Student: The target is a response regulatory domain-containing protein from Legionellaceae: MRVLIIEDNAFNAFCLSRQLESVIAAVAIDVVSNSQDALSFIGTHVPDLVIIDGELNLIDEFSTHGPQLAAVILQKYPHLPLITWSDSEFMRGAFAKVLIQYNRLVNEYNTWTKTVSPECIQKTCAYYFDESVDEKQAFSHITRSKRQASYHL

The starting minibinder is: MKVTKEALGDTLNVDMDLLEEDPEADPGIRNVPMKFMYSDKTEEGAIVEFETYAKADGDEIDIFKGLSSNVDLDESMLGSTKAMIRLVLAENN

This is the structural model for those sequences.
């Protein structure tokens, strides 16, 4: 599974990557720090999942905030799973409005806090990918994903 | 614990160490002194170093001040720091 993280803080990008790797076996992670690089990356390497920091500081000529970038991505890639990652309730609400505009449900699987639990990460993976992936990928909780993979062998 | 991350592309390497516990910590409080050191390949000599102490009283994690040599710890990093402390505690149980 390939994940694109859109995050302008290197420490935050590292921390999210470690959280994903602790739950998702064989995850490939790419990080971009602005909207222009994000759109360019997706256009050449469509990821399986996009995670956007809700508090991006974008200083380019387009001045794109996280919710605006999400709208652009969903307009071009209406089926691409997209997660907001923010401790700001206001920002999570702004992303939720974008998700609703593009006919997406708003739920715990796509509106994470920065302290998102391993269980929530596993449930998110099961929500988006359980029907498209067999026992070769880890789905569910860290322990449940490994136990379920072993259980179904 | 030492953590090196190369899958973030060519721009970031991070080492994370669990430092010795403070022997003067209050009973029932687990100190988790952690040091993060990273270099951004695009920034010459950039090293982020901070120490943080977490009080693990039941399921609650409180973050005490970290020290940085090159970068101030900003508020957007607090949630990520808590998540990393939780991960280190889980791996050392």
């Amino acid at each position: 599974m390939r994940v694109l993280i859109i995050e302008d803080n290197a420490f935050n990008a590292f921390c999210l990557s470690r959280q994903l790797e602790s739950v998702i076996a064989a995850v490939a992670i790419d990080v971009v720090s602005n909207s222009q690089d994000a759109l360019s990356f997706i256009g050449t390497h469509v990821p399986d999942l996009v995670i956007i920091d809700g508090e991006l500081n974008l200083i380019d000529e387009f001045s794109t905030h996280g919710p605006q970038l999400a709208a652009v991505i969903l307009q071009k890639y209406p089926h691409l799973p997209l997660i907001t990652w923010s401790d700001s309730e206001f920002m999570r609400g702004a992303f939720a409005k974008v998700l609703i505009q593009y006919n997406r449900l708003v739920n715990e699987y796509n509106t994470w806090t920065k302290t998102v639990s391993p269980e929530c990460i596993q449930k998110t993976c099961a929500y988006y990918f359980d029907e498209s992936v067999d026992e070769k990928q880890a789905f569910s909780h860290i322990t449940r994903s490994k136990r379920q993979a072993s259980y179904h062998l | 614990m030492k953590v090196t991350k190369e899958a973030l592309g060519d721009t970031l390497n991070v080492d994370m160490d669990l430092l010795e516990e403070d022997p003067e910590a209050d009973p029932g409080i687990r100190n988790v002194p952690m040091k993060f050191m990273y270099s951004d390949k695009t920034e010459e000599g950039a090293i982020v170093e901070f120490e943080t102490y977490a009080k693990a009283d039941g399921d609650e994690i409180d973050i005490f001040k970290g020290l940085s040599s090159n970068v101030d710890l900003d508020e957007s990093m607090l949630g990520s720091t808590k998540a990393m402390i939780r991960l280190v505690l889980a791996e050392n149980n």

Where do they meet?

Tutor: Mainly along a target helix bearing Phe11, Phe14, Cys15, Arg18 and Gln19, and at a loop around Thr115. The binder covers this site with strands and a helix. Nothing here has been made or measured; structures and binding effects alike are predictions.

Student: The binder's Tyr38, on strand 3, rests against the target's Ala10. Is predicted binding after tyrosine 38 to glutamate up, down, or flat?

Tutor: Far down, with no reliable pose. A charge probably suits this nonpolar contact poorly.

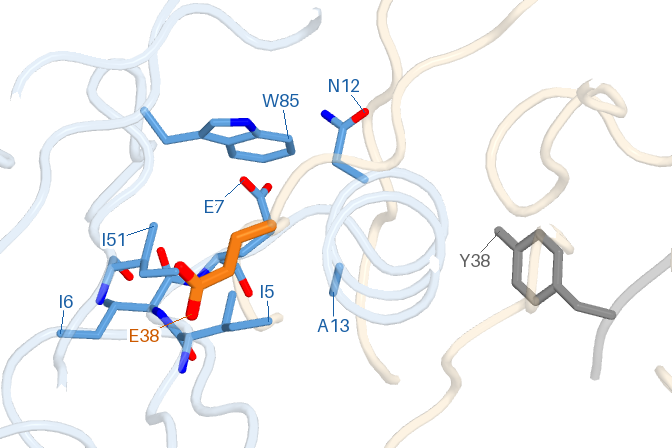
Tyrosine 38 to glutamate, with the target's Asn12, Ala13 and Trp85; old side chains are gray, new ones orange and target residues blue. Here and below, any dashes link polar atoms that lie close in one sampled model; a bond that most other predictions lack is treated as absent in the text.

Student: Gly66, on binder strand 5, has no lasting target contact. Is the glycine 66 to isoleucine mutant a poorer predicted binder than the running best?

Tutor: No, a better one, and it becomes the running best. Ile66 makes no lasting contact either; it may stabilize the strand, as branched side chains often do.

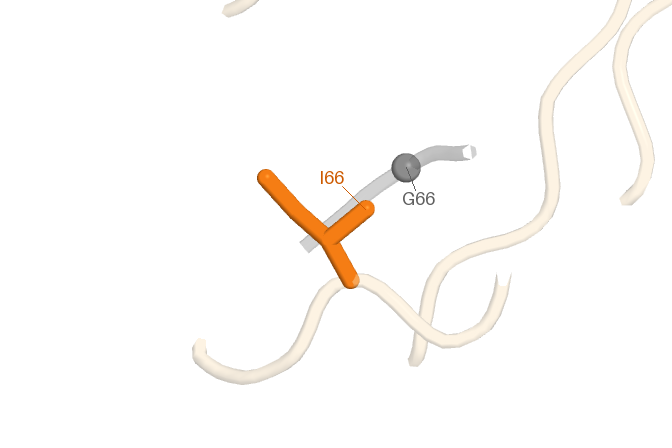
Glycine 66 to isoleucine, with no target residue nearby.

Student: Met84, on the binder's helix, lies against the target's Cys15 and Arg18. Explain whether methionine 84 to serine gains or loses predicted affinity.

Tutor: It loses heavily, and no convincing pose emerges. Serine is probably too short and polar to fill that space.

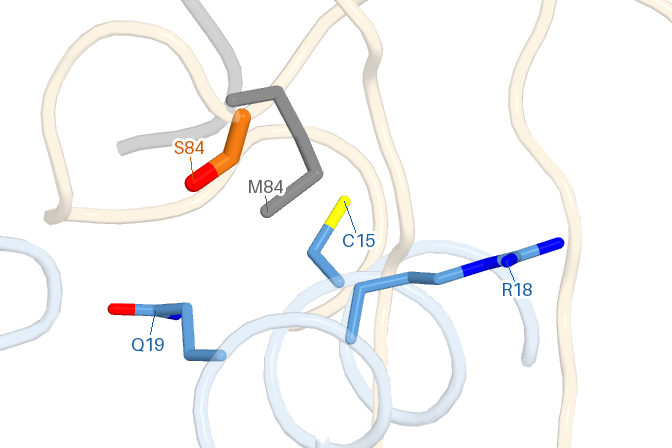
Methionine 84 to serine, with the target's Cys15, Arg18 and Gln19.

Student: Arg86, on the same helix, touches the target's Thr115 and hydrogen-bonds to its backbone. Where does predicted binding go after arginine 86 to glycine?

Tutor: Sharply down. Gly86 loses those contacts, although the binder's Leu87 picks up the target's Gln19. Glycine likely removes an anchor and loosens the helix too.

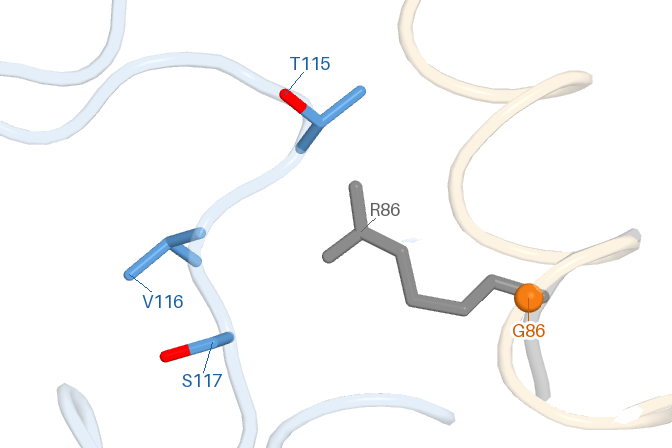
Arginine 86 to glycine, with the target's Thr115, Val116 and Ser117.

Student: Asp10, on binder strand 2, has no stable target contact. Does aspartate 10 to asparagine make a poorer predicted binder?

Tutor: No, a better one, so it is carried forward. Asn10 also lacks stable contact. The binder's Tyr38 shifts from the target's Ala10 to Phe11, and its Leu8 leaves Phe14. Removing a charge may help, but the contacts don't explain the gain.

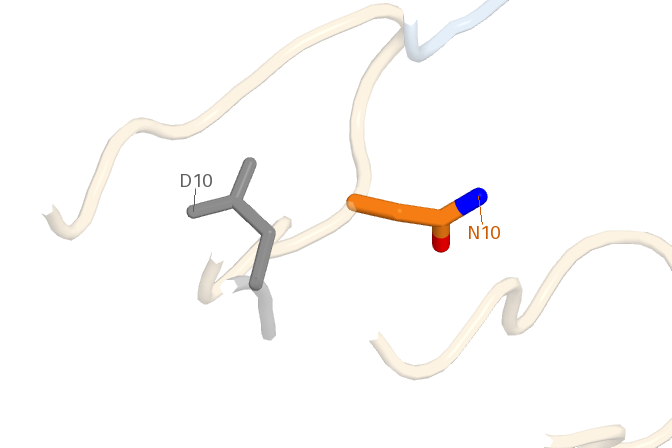
Aspartate 10 to asparagine, with no target residue close by.

Student: Lys5, on binder strand 1, now leans on the target's Phe14. Does lysine 5 to leucine gain or lose predicted affinity?

Tutor: It gains, and joins the running best. Leu5 touches both Phe14 and Arg18. The binder's Leu12 adds the target's Phe11, and Phe36 adds Ala10 and Phe14, while Tyr38 leaves Phe11 and Ser80 stops resting on Asn12. Leucine plausibly fits this greasy patch without putting a positive charge beside Arg18.

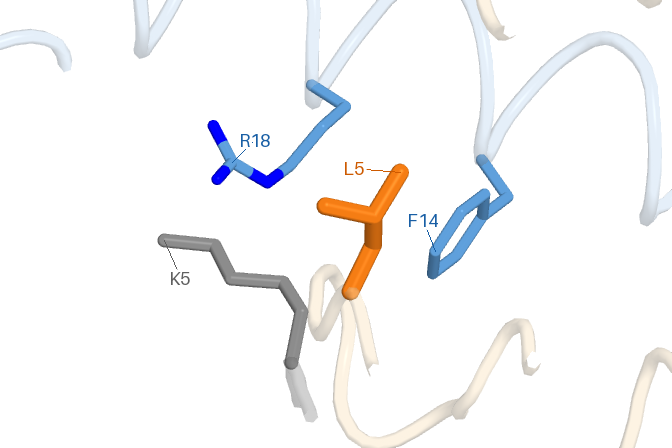
Lysine 5 to leucine, with the target's Phe14 and Arg18.

Student: The binder's helical Ala83 sits against the target's Gln19. Modelled binding after alanine 83 to aspartate: up, down, or flat?

Tutor: Steeply down, without a dependable pose. There may be no room for a larger, charged group.

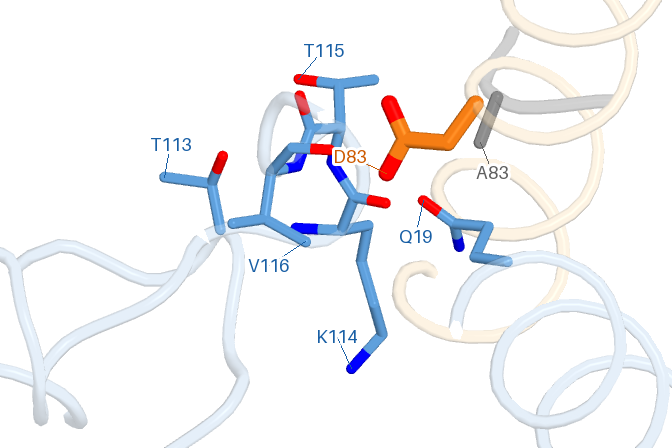
Alanine 83 to aspartate, with the target's Gln19 and Thr113 to Val116.

Student: Lys65, on binder strand 5, keeps no target contact. Is lysine 65 to glutamate expected to bind more poorly?

Tutor: No, about equally, so the running best stands. Glu65 also stays clear of the target, which presumably makes its charge unimportant.

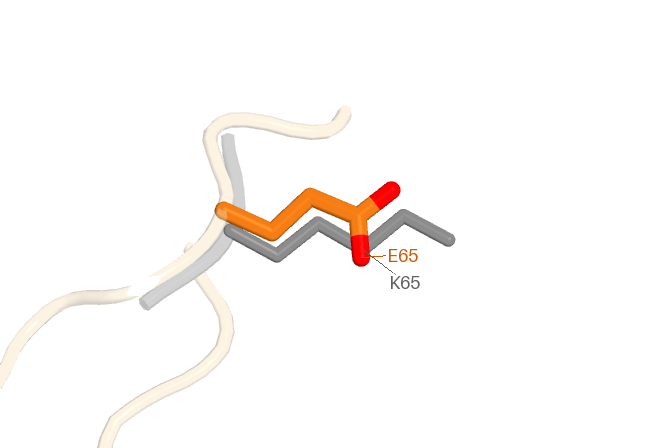
Lysine 65 to glutamate, with no target residue in range.

Student: Glu6, on binder strand 1, only grazes the target's Phe14, Arg18 and Glu21. Explain how glutamate 6 to valine affects computed affinity.

Tutor: It loses a great deal. Val6 grazes the same residues, but hydrogen bonds vanish from the binder's Ser76 to the target's Lys114, and from Arg86 to the Val116 backbone. The local contacts don't reveal why.

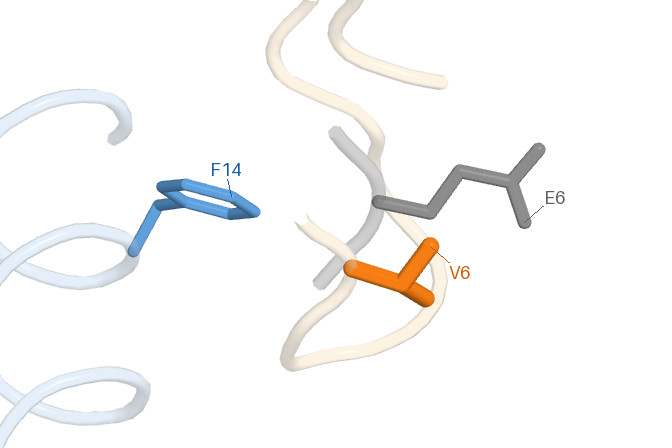
Glutamate 6 to valine, with the target's Phe14.

Student: The binder's Tyr38 is again against the target's Ala10. Is predicted binding after tyrosine 38 to methionine up, down, or flat?

Tutor: Flat, so tyrosine stays. Met38 keeps that contact. Given the glutamate result, the position seems to need uncharged bulk, not necessarily a ring.

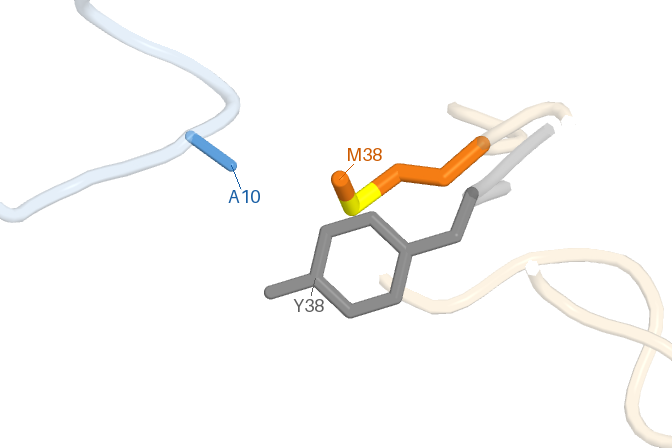
Tyrosine 38 to methionine, with the target's Ala10.

Student: Glu75, on the binder's helix, just brushes the target's Asp87. Is glutamate 75 to proline a poorer predicted binder?

Tutor: Yes, much poorer. That light contact goes, as does neighboring Ser76's hydrogen bond to the target's Lys114. Proline's rigid backbone may misplace this stretch.

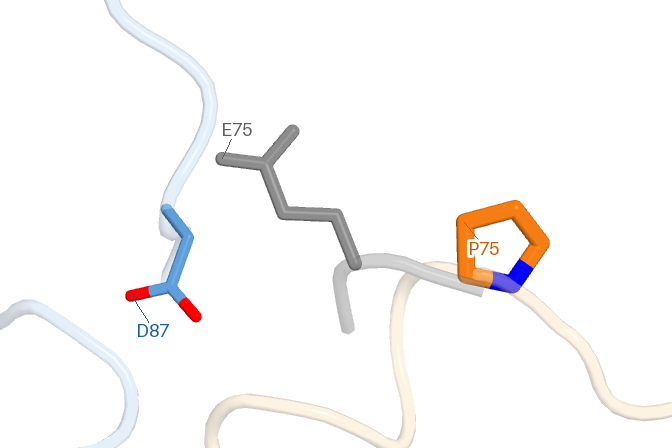
Glutamate 75 to proline, with the target's Asp87.

Student: In the running best, the binder's Asn10 now touches the target's Phe14. Does asparagine 10 to tyrosine gain or lose modelled affinity?

Tutor: Neither; it is roughly conserved, and asparagine stays. Tyr10 reaches the target's Ala10 as well as Phe14, but shedding aspartate's charge may be what counts here.

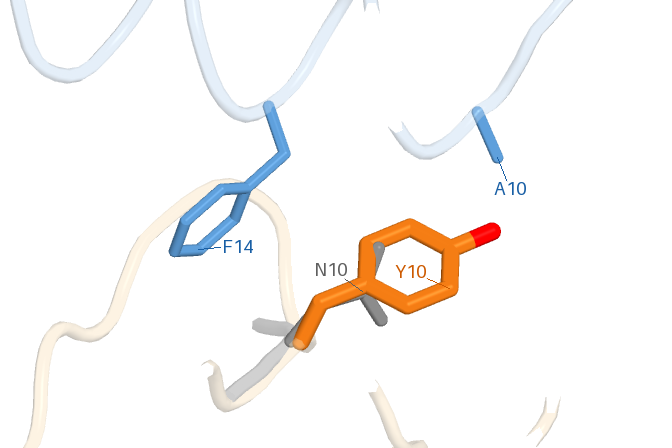
Asparagine 10 to tyrosine, with the target's Ala10 and Phe14.

Student: The binder's helical Ser76 hydrogen-bonds to the target's Asn12 and Lys114. Which way does predicted binding move after serine 76 to arginine?

Tutor: Down. Arg76 forms a salt bridge with the target's Asp8, touches Glu55 and bonds to its backbone, and holds Asn12 through a backbone hydrogen bond. But the Lys114 bond is lost, and a long cation may sit badly beside that lysine.

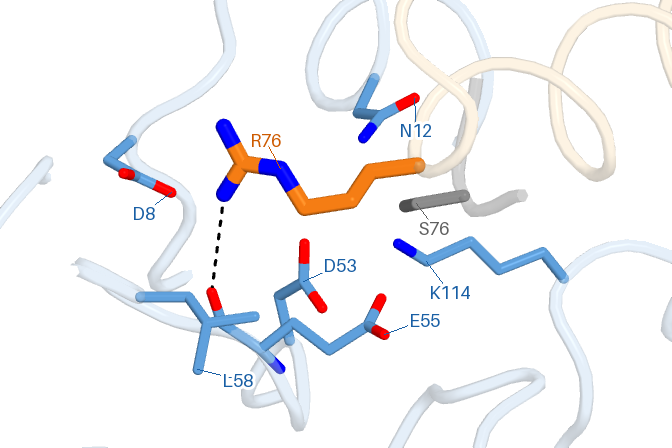
Serine 76 to arginine, with the target's Asp8, Asn12, Glu55 and Lys114.

Student: The binder's Leu5 lies on the target's Phe14 and Arg18. Is leucine 5 to phenylalanine expected to be a poorer binder?

Tutor: Yes, poorer. Phe5 keeps both contacts, but the binder's Phe36 loses the target's Ala10, Phe11 and Phe14, while Tyr38 takes up both phenylalanines. The bigger ring probably disturbs the surrounding packing.

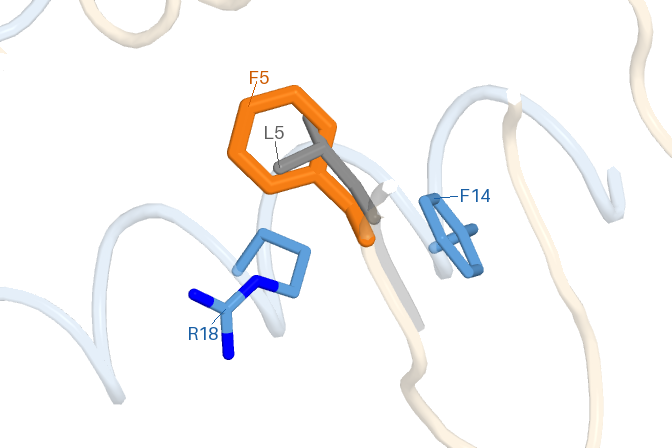
Leucine 5 to phenylalanine, with the target's Phe14 and Arg18.

Student: Leu12, on binder strand 2, contacts the target's Phe11 and Phe14. Explain whether leucine 12 to isoleucine gains or loses predicted affinity.

Tutor: It loses substantially. Ile12 touches both rings, and the binder's Tyr38 and Ser80 settle against Phe11 and Asn12 respectively, but Phe36 loses the target's Ala10 and Phe14. Branching nearer the backbone may spoil a close fit.

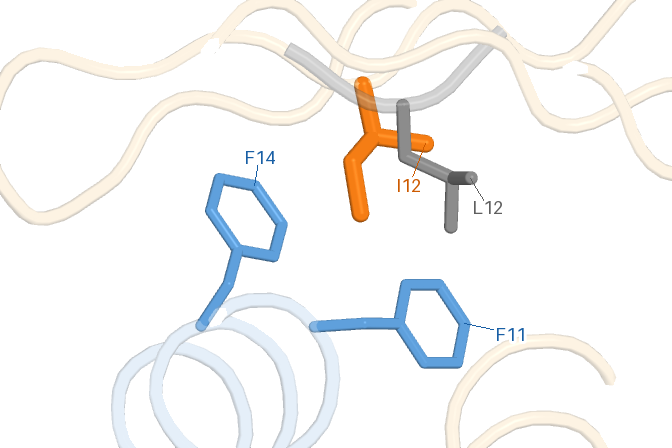
Leucine 12 to isoleucine, with the target's Phe11 and Phe14.

Student: Which design is best overall?

Tutor: The one with three replacements: glycine 66 to isoleucine, aspartate 10 to asparagine and lysine 5 to leucine. It is predicted, with a confident interface, to bind far better than the start: MKVTLEALGNTLNVDMDLLEEDPEADPGIRNVPMKFMYSDKTEEGAIVEFETYAKADGDEIDIFKILSSNVDLDESMLGSTKAMIRLVLAENN

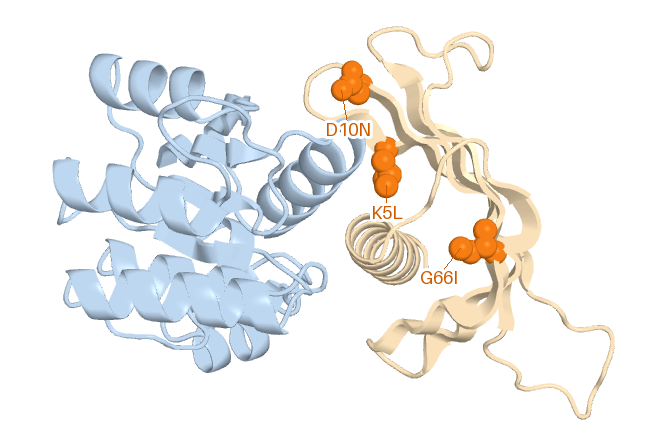
The final complex, with the target pale blue, the binder pale orange and changed side chains as orange spheres.

Student: What does this target want from a binder?

Tutor: The predictions favor closely fitted nonpolar side chains over the target's Ala10, Phe11, Phe14, Cys15 and Arg18: the binder's Leu5, Leu12, Phe36 and Met84, with tyrosine or methionine at 38. They favor small Ala83 against Gln19, and hydrogen bonds from Ser76 and Arg86 to the target's Asn12 and Lys114 to Val116 loop. They also prefer a neutral binder residue 10, Ile66 and the original Glu6.

They disfavor acids at binder positions 38 and 83, shrinking 84 or 86, enlarging 76, proline at 75, and swapping either leucine for a bulkier or differently branched side chain. Extra contacts alone do not ensure better predicted binding.